The target is the cyanophage baseplate Pam3 plug gp18 domain-containing protein from Stephanstirmvirinae.

Target sequence: MSVWYLKSGEDVDVTYTVVLEGNTYDLRLKWIDRDESWQAYIGITGEDPSASFKITNGFDLLRPYKYMDGVPNGSLYAIDLVAIWGRVDYDNFGIDKRYRLVYFDSTETVTL

Starting nanobody, numbered sequentially like the target: EVQLVESGGGLVQAGGSLRLSCVASGIPIETVYIAWYRQPPGNERDWVATIFFDLILAADSVKGRFTVSRDNAKNTLYLQMNSLEPEDTATYYCWDRLNNIWGQGTLVTVSS

Co-folded model of the target and the binder:
Amino acid sequence: MSVWYLKSGEDVDVTYTVVLEGNTYDLRLKWIDRDESWQAYIGITGEDPSASFKITNGFDLLRPYKYMDGVPNGSLYAIDLVAIWGRVDYDNFGIDKRYRLVYFDSTETVTL
Amino acid sequence: EVQLVESGGGLVQAGGSLRLSCVASGIPIETVYIAWYRQPPGNERDWVATIFFDLILAADSVKGRFTVSRDNAKNTLYLQMNSLEPEDTATYYCWDRLNNIWGQGTLVTVSS
Repeated sequence: MSVWYLKSGEDVDVTYTVVLEGNTYDLRLKWIDRDESWQAYIGITGEDPSASFKITNGFDLLRPYKYMDGVPNGSLYAIDLVAIWGRVDYDNFGIDKRYRLVYFDSTETVTL
Repeated sequence: EVQLVESGGGLVQAGGSLRLSCVASGIPIETVYIAWYRQPPGNERDWVATIFFDLILAADSVKGRFTVSRDNAKNTLYLQMNSLEPEDTATYYCWDRLNNIWGQGTLVTVSS
């Protein structure tokens, strides 16, 4: 399980280099003012992103891109630690926040 | 099949401490989304704290005073409550999000 923490309010465009299941990826998290949402971009380090998607809670964000080259085989969630009505927003995503971005390896059983 | 049983409630003076227990059966506590809620007299249930894998978050009203932990060998979740205030008086519940199962609750009364 890998967890990303985004510092609230000051880090509107950040890229992490992470090792997921033996491969190295760049994961970019960017706030898009026009859409009022966080966008993720993921791909093999040194290459253009293979997938991009809006960060929303409630489902595996990588499911539409499974089996694509440059996309890891596990699952990626914005985990809601409060479990009441809400959505991922500018200031509730990241370290010590309601929504946390979490990657689960393809060998892990995750039921949400 | 899934059961949650809370215990450890009681009467305590303001400034005192209590540790609540939530014993789970039918599910492994280590990997399950479990939250503590409380229901003050005459009010609705309020979220207190959540644990999911290594992810922990507590409500602002209890942050720094309440700590969530678990004992995987005993399949038990704990809520350590310190510096208790009369506003903490409530019935405390643990909740399994996946199965939507609540325990029966344990009453905590904090006297001034």

All structures and binding changes here are computed predictions, and none is confirmed by measurement.

## Mutant 1

Problem: The starting nanobody is the first template, the design to beat. With arginine in place of its CDR2 residue Leu57, which rests on target Leu81 and Lys97, is it predicted to bind more tightly?

Solution: No; predicted binding is weaker. Arg57 keeps target Leu81, trades Lys97 for Arg98 and hydrogen-bonds to the Asp96 backbone. Binder Tyr33 loses some backbone hydrogen bonds, but the contacts single out no cause.

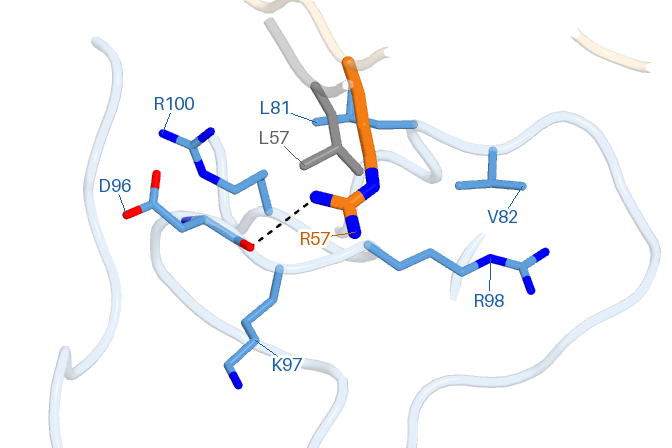
Arginine in place of Leu57 near target Leu81, Asp96, Lys97 and Arg98, with the old side chain gray, the new one orange and the target blue. Here and below, any dashes link polar atoms that lie close in one sampled model; some don't hold up in repeat predictions, and the text doesn't count them.

## Mutant 2

Problem: This mutant has aspartate in place of both Tyr33 (CDR1) and Thr50 (CDR2), valine in place of Leu57, and alanine in place of Leu98 (CDR3). The first two hydrogen-bond to the target's backbone around Leu81, while Leu98 touches target Thr111. Is it expected to hold on as well as before?

Solution: No, it is expected to hold far less well, and the model cannot place it reliably. Burying two carboxylates near backbone carbonyls may be costly, though no edit is isolated.

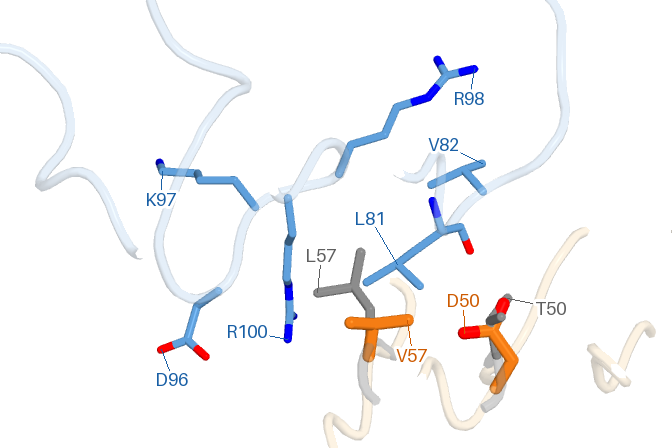
Valine in place of Leu57 and aspartate in place of Thr50, overlaid on the earlier pose near target Leu81, Val82 and Lys97.

## Mutant 3

Problem: Binder Ile56 in CDR2 hydrogen-bonds through its backbone to target Arg100. Does valine in place of Ile56 disrupt the modelled association?

Solution: No, modelled association is essentially unaffected, and the template stays. Valine keeps the bond, probably because it involves only the residue's main chain.

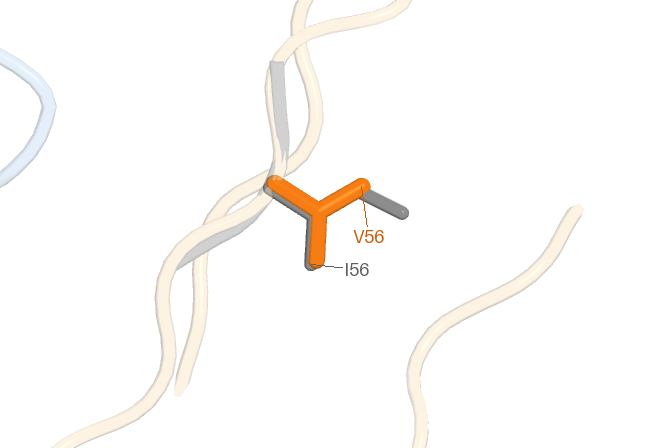
Valine in place of Ile56, with no target residue near enough to draw.

## Mutant 4

Problem: Binder Phe53 in CDR2 lies against target Met1 and Phe104. With tyrosine in place of Phe53, would predicted binding get stronger?

Solution: Yes, it is predicted to strengthen, and this mutant becomes the template. Tyr53 touches the same residues, so the contacts do not explain the gain, although its hydroxyl offers a new hydrogen-bonding group.

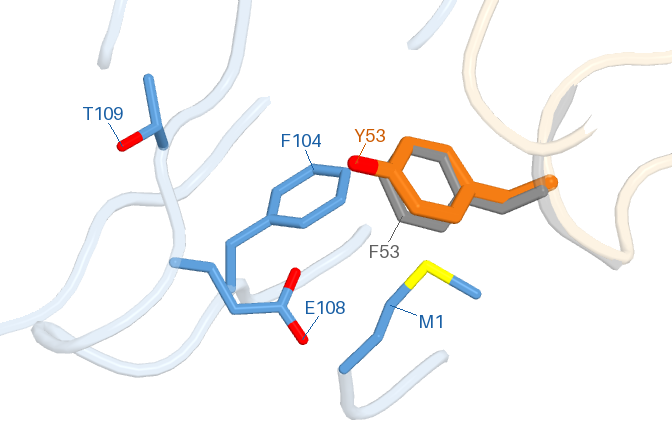
Tyrosine in place of Phe53 near target Met1, Phe104 and Glu108.

## Mutant 5

Problem: Binder Phe52 in CDR2 covers target Ile79, Phe104 and Leu112, and Leu57 meets target Leu81 and Lys97. With tyrosine in place of both Phe52 and Leu57, is binding predicted to be tighter?

Solution: Yes, predicted binding is tighter, and both edits enter the template. Tyr52 keeps its hydrophobic partners, while Tyr57 adds target Val82 and Arg98. A broad ring plausibly suits this mix of aliphatic and long basic side chains, but either edit could be responsible.

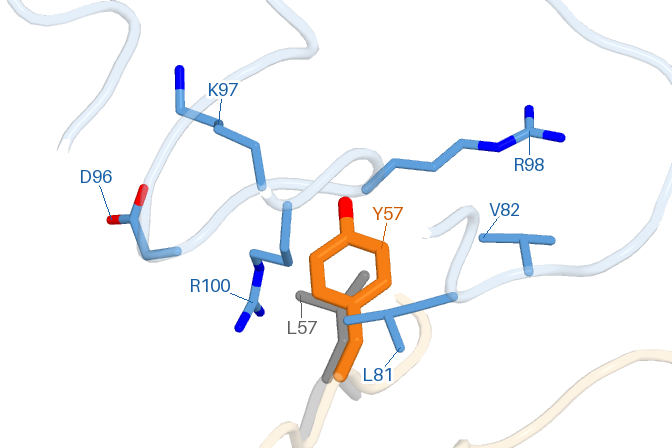
Tyrosine in place of Leu57 beside target Leu81, Val82, Lys97 and Arg98.

## Mutant 6

Problem: Consider isoleucine in place of Thr50, tyrosine in place of Leu55, proline in place of Tyr57 and isoleucine in place of Leu98. Thr50 bonds to the target's Leu81 backbone, Leu55 nestles among target Tyr5, Ile79, Leu81, Arg100 and Val102, Tyr57 covers the Leu81 patch, and Leu98 touches target Thr111. Is the hold expected to stay as good?

Solution: No, the expected hold is much poorer, with no dependable pose. A lost hydroxyl at 50, crowding at 55 and proline's backbone constraint could all contribute.

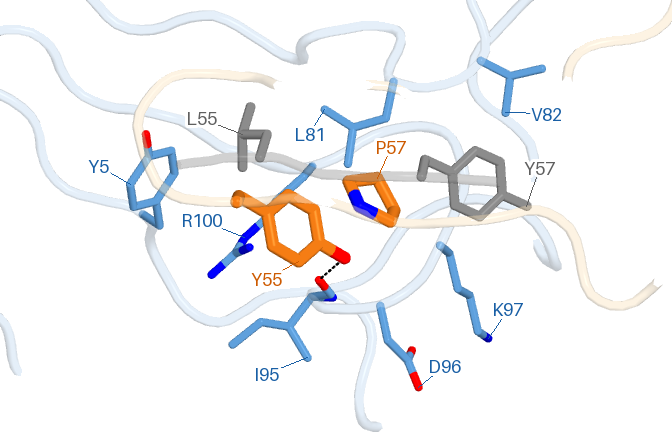
Tyrosine in place of Leu55 and proline in place of Tyr57 near target Tyr5, Leu81, Lys97 and Arg100.

## Mutant 7

Problem: Binder Asp54 touches target Tyr5 and bonds to it through its own backbone, next to Leu55 in its pocket. Do glutamine in place of Asp54 and aspartate in place of Leu55 disrupt predicted association?

Solution: Yes, predicted association is severely disrupted, and no convincing complex emerges. A charge in the largely hydrophobic pocket is the likelier cause, though the edits are not separated.

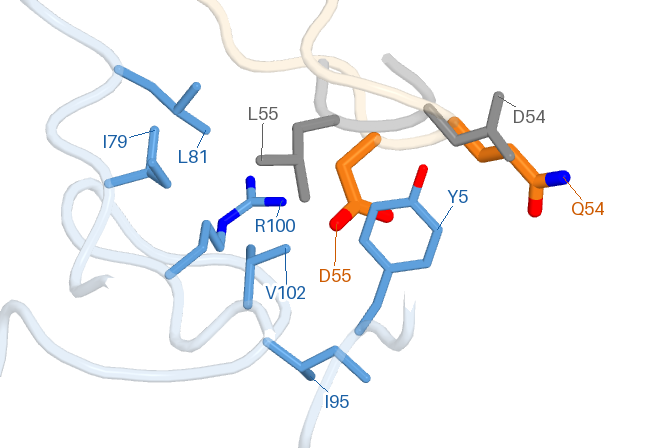
Aspartate in place of Leu55 and glutamine in place of Asp54, overlaid on the earlier pose near target Tyr5, Ile79, Leu81 and Val102.

## Mutant 8

Problem: Binder Thr31 in CDR1 makes a backbone hydrogen bond to target Thr111, and binder Arg97 in CDR3 grazes target Ala83 and Leu112. Would asparagine in place of Thr31 and histidine in place of Arg97 strengthen computed binding?

Solution: No, computed binding stays about the same, so neither is kept. Asn31 preserves the bond and His97 leans on target Leu112, suggesting that neither original side chain is critical.

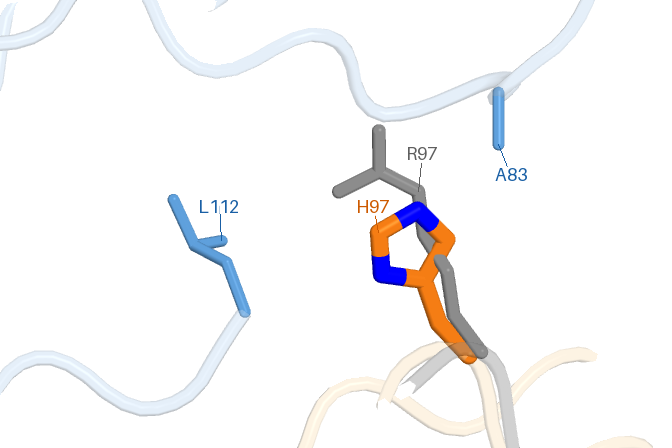
Histidine in place of Arg97 near target Ala83 and Leu112.

## Mutant 9

Problem: Binder Tyr57 spans target Leu81, Val82, Lys97 and Arg98, and binder Leu98 touches target Thr111. With arginine in place of both Tyr57 and Leu98, is the mutant predicted to bind more tightly?

Solution: No, predicted binding is essentially unchanged, and the template stands. Arg57 loses target Val82 but bonds to the Asp96 backbone, and the arginine at binder position 98 adds target Leu112. Given mutant 1, that addition may offset a cost at 57, or the changed template may tolerate arginine better.

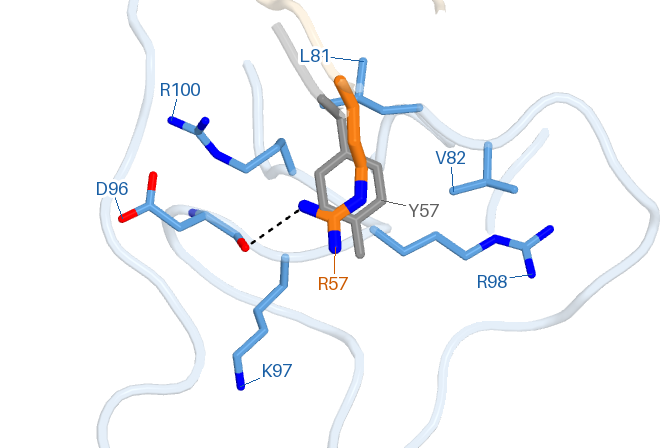
Arginine in place of Tyr57 near target Leu81, Asp96, Lys97 and Arg98.

## Mutant 10

Problem: In the current template, Tyr53 touches target Val3, Tyr5 and Phe104 and hydrogen-bonds to Glu108, while Leu55 fills its pocket. With phenylalanine in place of Tyr53 and tryptophan in place of Leu55, is the hold expected to remain as good?

Solution: No, it is expected to be far weaker. Phe53 retains only target Phe104, and Trp55 only target Leu81 and Val102. Reversing mutant 4 probably costs something, and tryptophan seems too bulky to seat where leucine does.

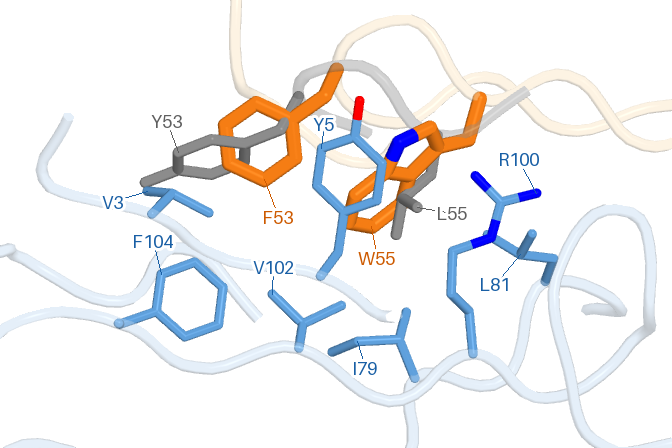
Tryptophan in place of Leu55 and phenylalanine in place of Tyr53 near target Tyr5, Leu81, Val102 and Phe104.

## Mutant 11

Problem: This mutant has arginine in place of Glu30 (CDR1), glutamate in place of Asp54, tyrosine in place of Ala58 and proline in place of Leu98. Glu30 and Ala58 have no lasting target contact, Asp54 meets target Tyr5, and Leu98 meets target Thr111. Is modelled association disrupted?

Solution: No, modelled association is promoted, and all four edits join the template. Arg30 forms a salt bridge with target Glu108, and Pro98 adds target Leu112. Glu54 keeps the Tyr5 contacts, and Tyr58 gains no steady partner. The charge reversal is an attractive explanation, but is not tested alone.

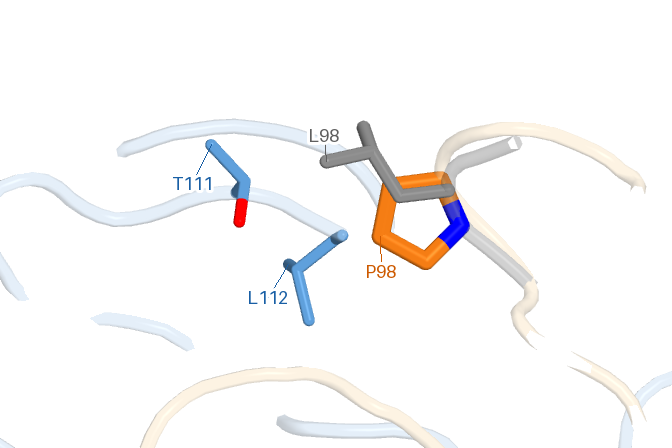
Proline in place of Leu98 beside target Thr111 and Leu112.

## Mutant 12

Problem: Binder Tyr33 lies on target Asp80 and Leu81 and hydrogen-bonds to the backbone from Asp80 to Val82. Would proline in place of Tyr33 strengthen predicted binding?

Solution: No, predicted binding stays about level, and Tyr33 is retained. Pro33 gives up those bonds and touches target Leu112, while binder Arg97 picks up the target's Asp80 backbone. This may compensate, or the tyrosine's bonds may matter less than they appear to.

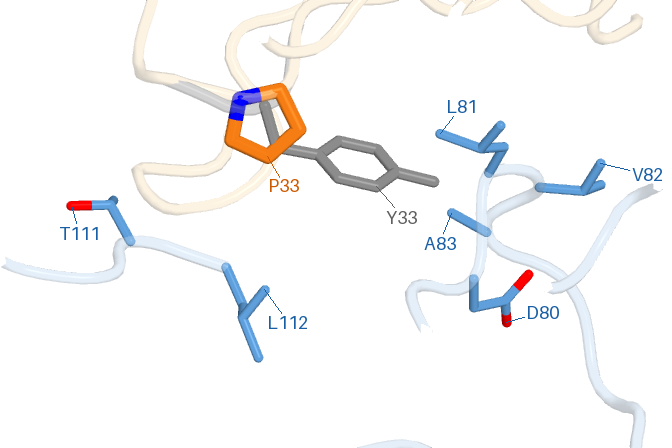
Proline in place of Tyr33 near target Asp80, Leu81, Val82 and Leu112.

## Mutant 13

Problem: Binder Tyr57 covers target Leu81, Val82, Lys97 and Arg98, and Pro98 rests on target Thr111 and Leu112. Are alanine in place of Tyr57 and arginine in place of Pro98 predicted to tighten binding?

Solution: No; predicted binding is weaker. The arginine keeps both of proline's partners, but Ala57 reaches only target Leu81, so lost packing there is the likelier reason.

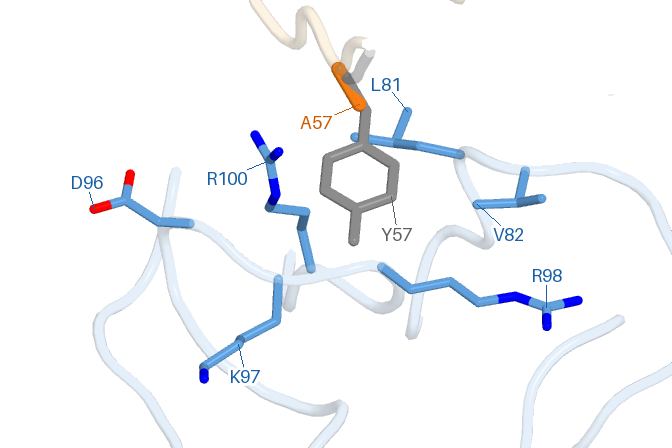
Alanine in place of Tyr57 near target Leu81, Val82, Lys97 and Arg98.

## Mutant 14

Problem: Take threonine in place of both Pro28 (CDR1) and Ile56, phenylalanine in place of Tyr52, and glutamate in place of Tyr57. Pro28 has no steady partner, Ile56 bonds to target Arg100, Tyr52 now also bonds to the target's Thr111 backbone, and Tyr57 covers its usual patch. Is the hold expected to match the template's?

Solution: No, the expected hold is much worse. Thr28 remains unengaged and Thr56 keeps its bond. Phe52 adds target Val110 but loses the hydrogen bond. Glu57 forms a salt bridge with target Arg100, yet packs against Leu81 alone. The new charge pair apparently cannot repay the combined losses.

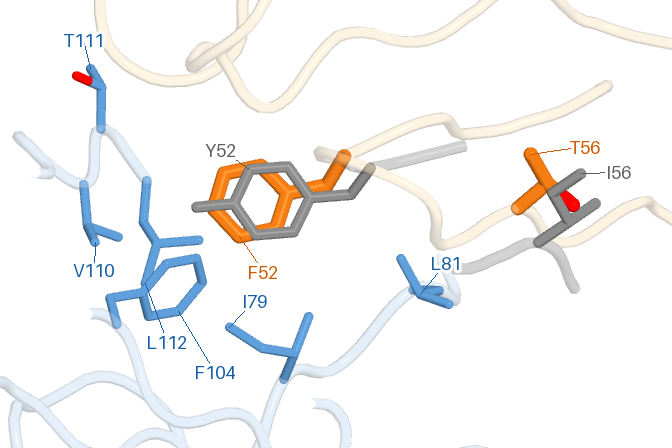
Phenylalanine in place of Tyr52 and threonine in place of Ile56 near target Ile79, Phe104, Val110 and Thr111.

## Mutant 15

Problem: Tyr57 and Pro98 have the same partners as before. Do alanine in place of Tyr57 and tryptophan in place of Pro98 disrupt computed association?

Solution: Yes, computed association suffers. Trp98 keeps target Thr111 and Leu112, while Ala57 again touches only Leu81. The echo of mutant 13 points toward the alanine, although both mutants also remove Pro98.

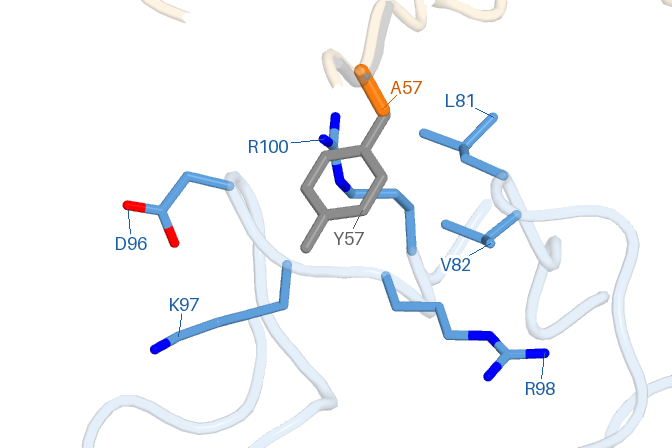
Alanine in place of Tyr57 beside target Leu81, Val82, Lys97 and Arg98.

## Mutant 16

Problem: Binder Tyr53 contacts target Val3, Tyr5, Phe104 and Glu108, and Tyr57 covers the Leu81 patch. Would proline in place of Tyr53 and phenylalanine in place of Tyr57 strengthen predicted binding?

Solution: No, it is predicted to weaken sharply instead. Phe57 keeps all of tyrosine's partners, whereas Pro53 touches only target Met1 and binder Leu55 loses target Ile79. Losing the ring and hydroxyl at 53, perhaps with a distorted CDR2, probably dominates.

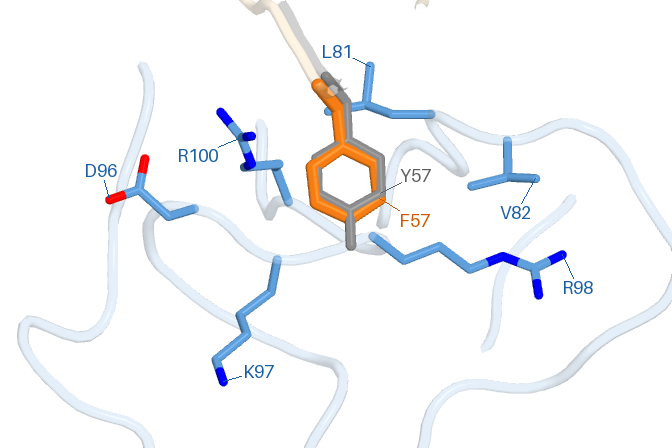
Phenylalanine in place of Tyr57 near target Leu81, Val82, Lys97 and Arg98.

## What the predictions favor

The best design is mutant 11, which carries the edits of mutants 4 and 5. It has a confidently modelled interface and is predicted to bind far better than the starting nanobody.

Final sequence: EVQLVESGGGLVQAGGSLRLSCVASGIPIRTVYIAWYRQPPGNERDWVATIYYELIYYADSVKGRFTVSRDNAKNTLYLQMNSLEPEDTATYYCWDRPNNIWGQGTLVTVSS

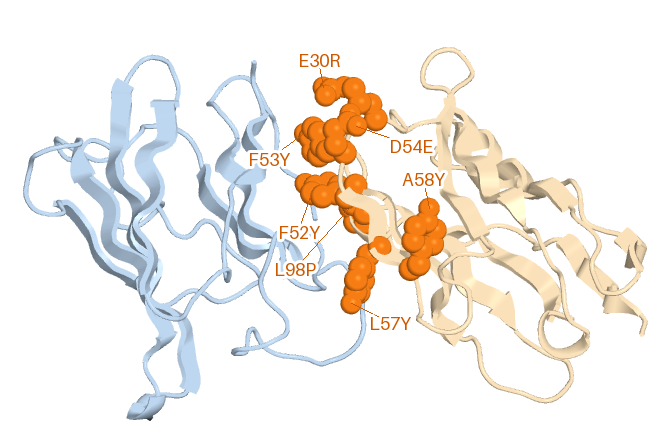
The final complex, with the target pale blue, the binder pale orange and side chains that differ from the start as orange spheres.

The predictions favor an interface carried by CDR2. Tyrosine at binder position 53, the only gain isolated to one edit, lies on target Phe104 and bonds to Glu108. Position 52 suits an aromatic ring over target Ile79, Phe104 and Leu112, with a hydroxyl for the Thr111 backbone. Position 55 favors leucine in the pocket around target Ile79, Leu81 and Val102, and position 57 a large side chain, such as tyrosine, spanning target Leu81, Val82, Lys97 and Arg98.

At the edges, a positive charge at 30 complements target Glu108, and varied side chains at 98 reach target Thr111 and Leu112. Positions 31, 33, 56 and 97 each tolerate a substitution. Judging from mutants with several edits, the changes to avoid are aspartate or bulky rings at 55, proline at 53, small or acidic residues at 57, and replacing Thr50, which bonds to the target's Leu81 backbone.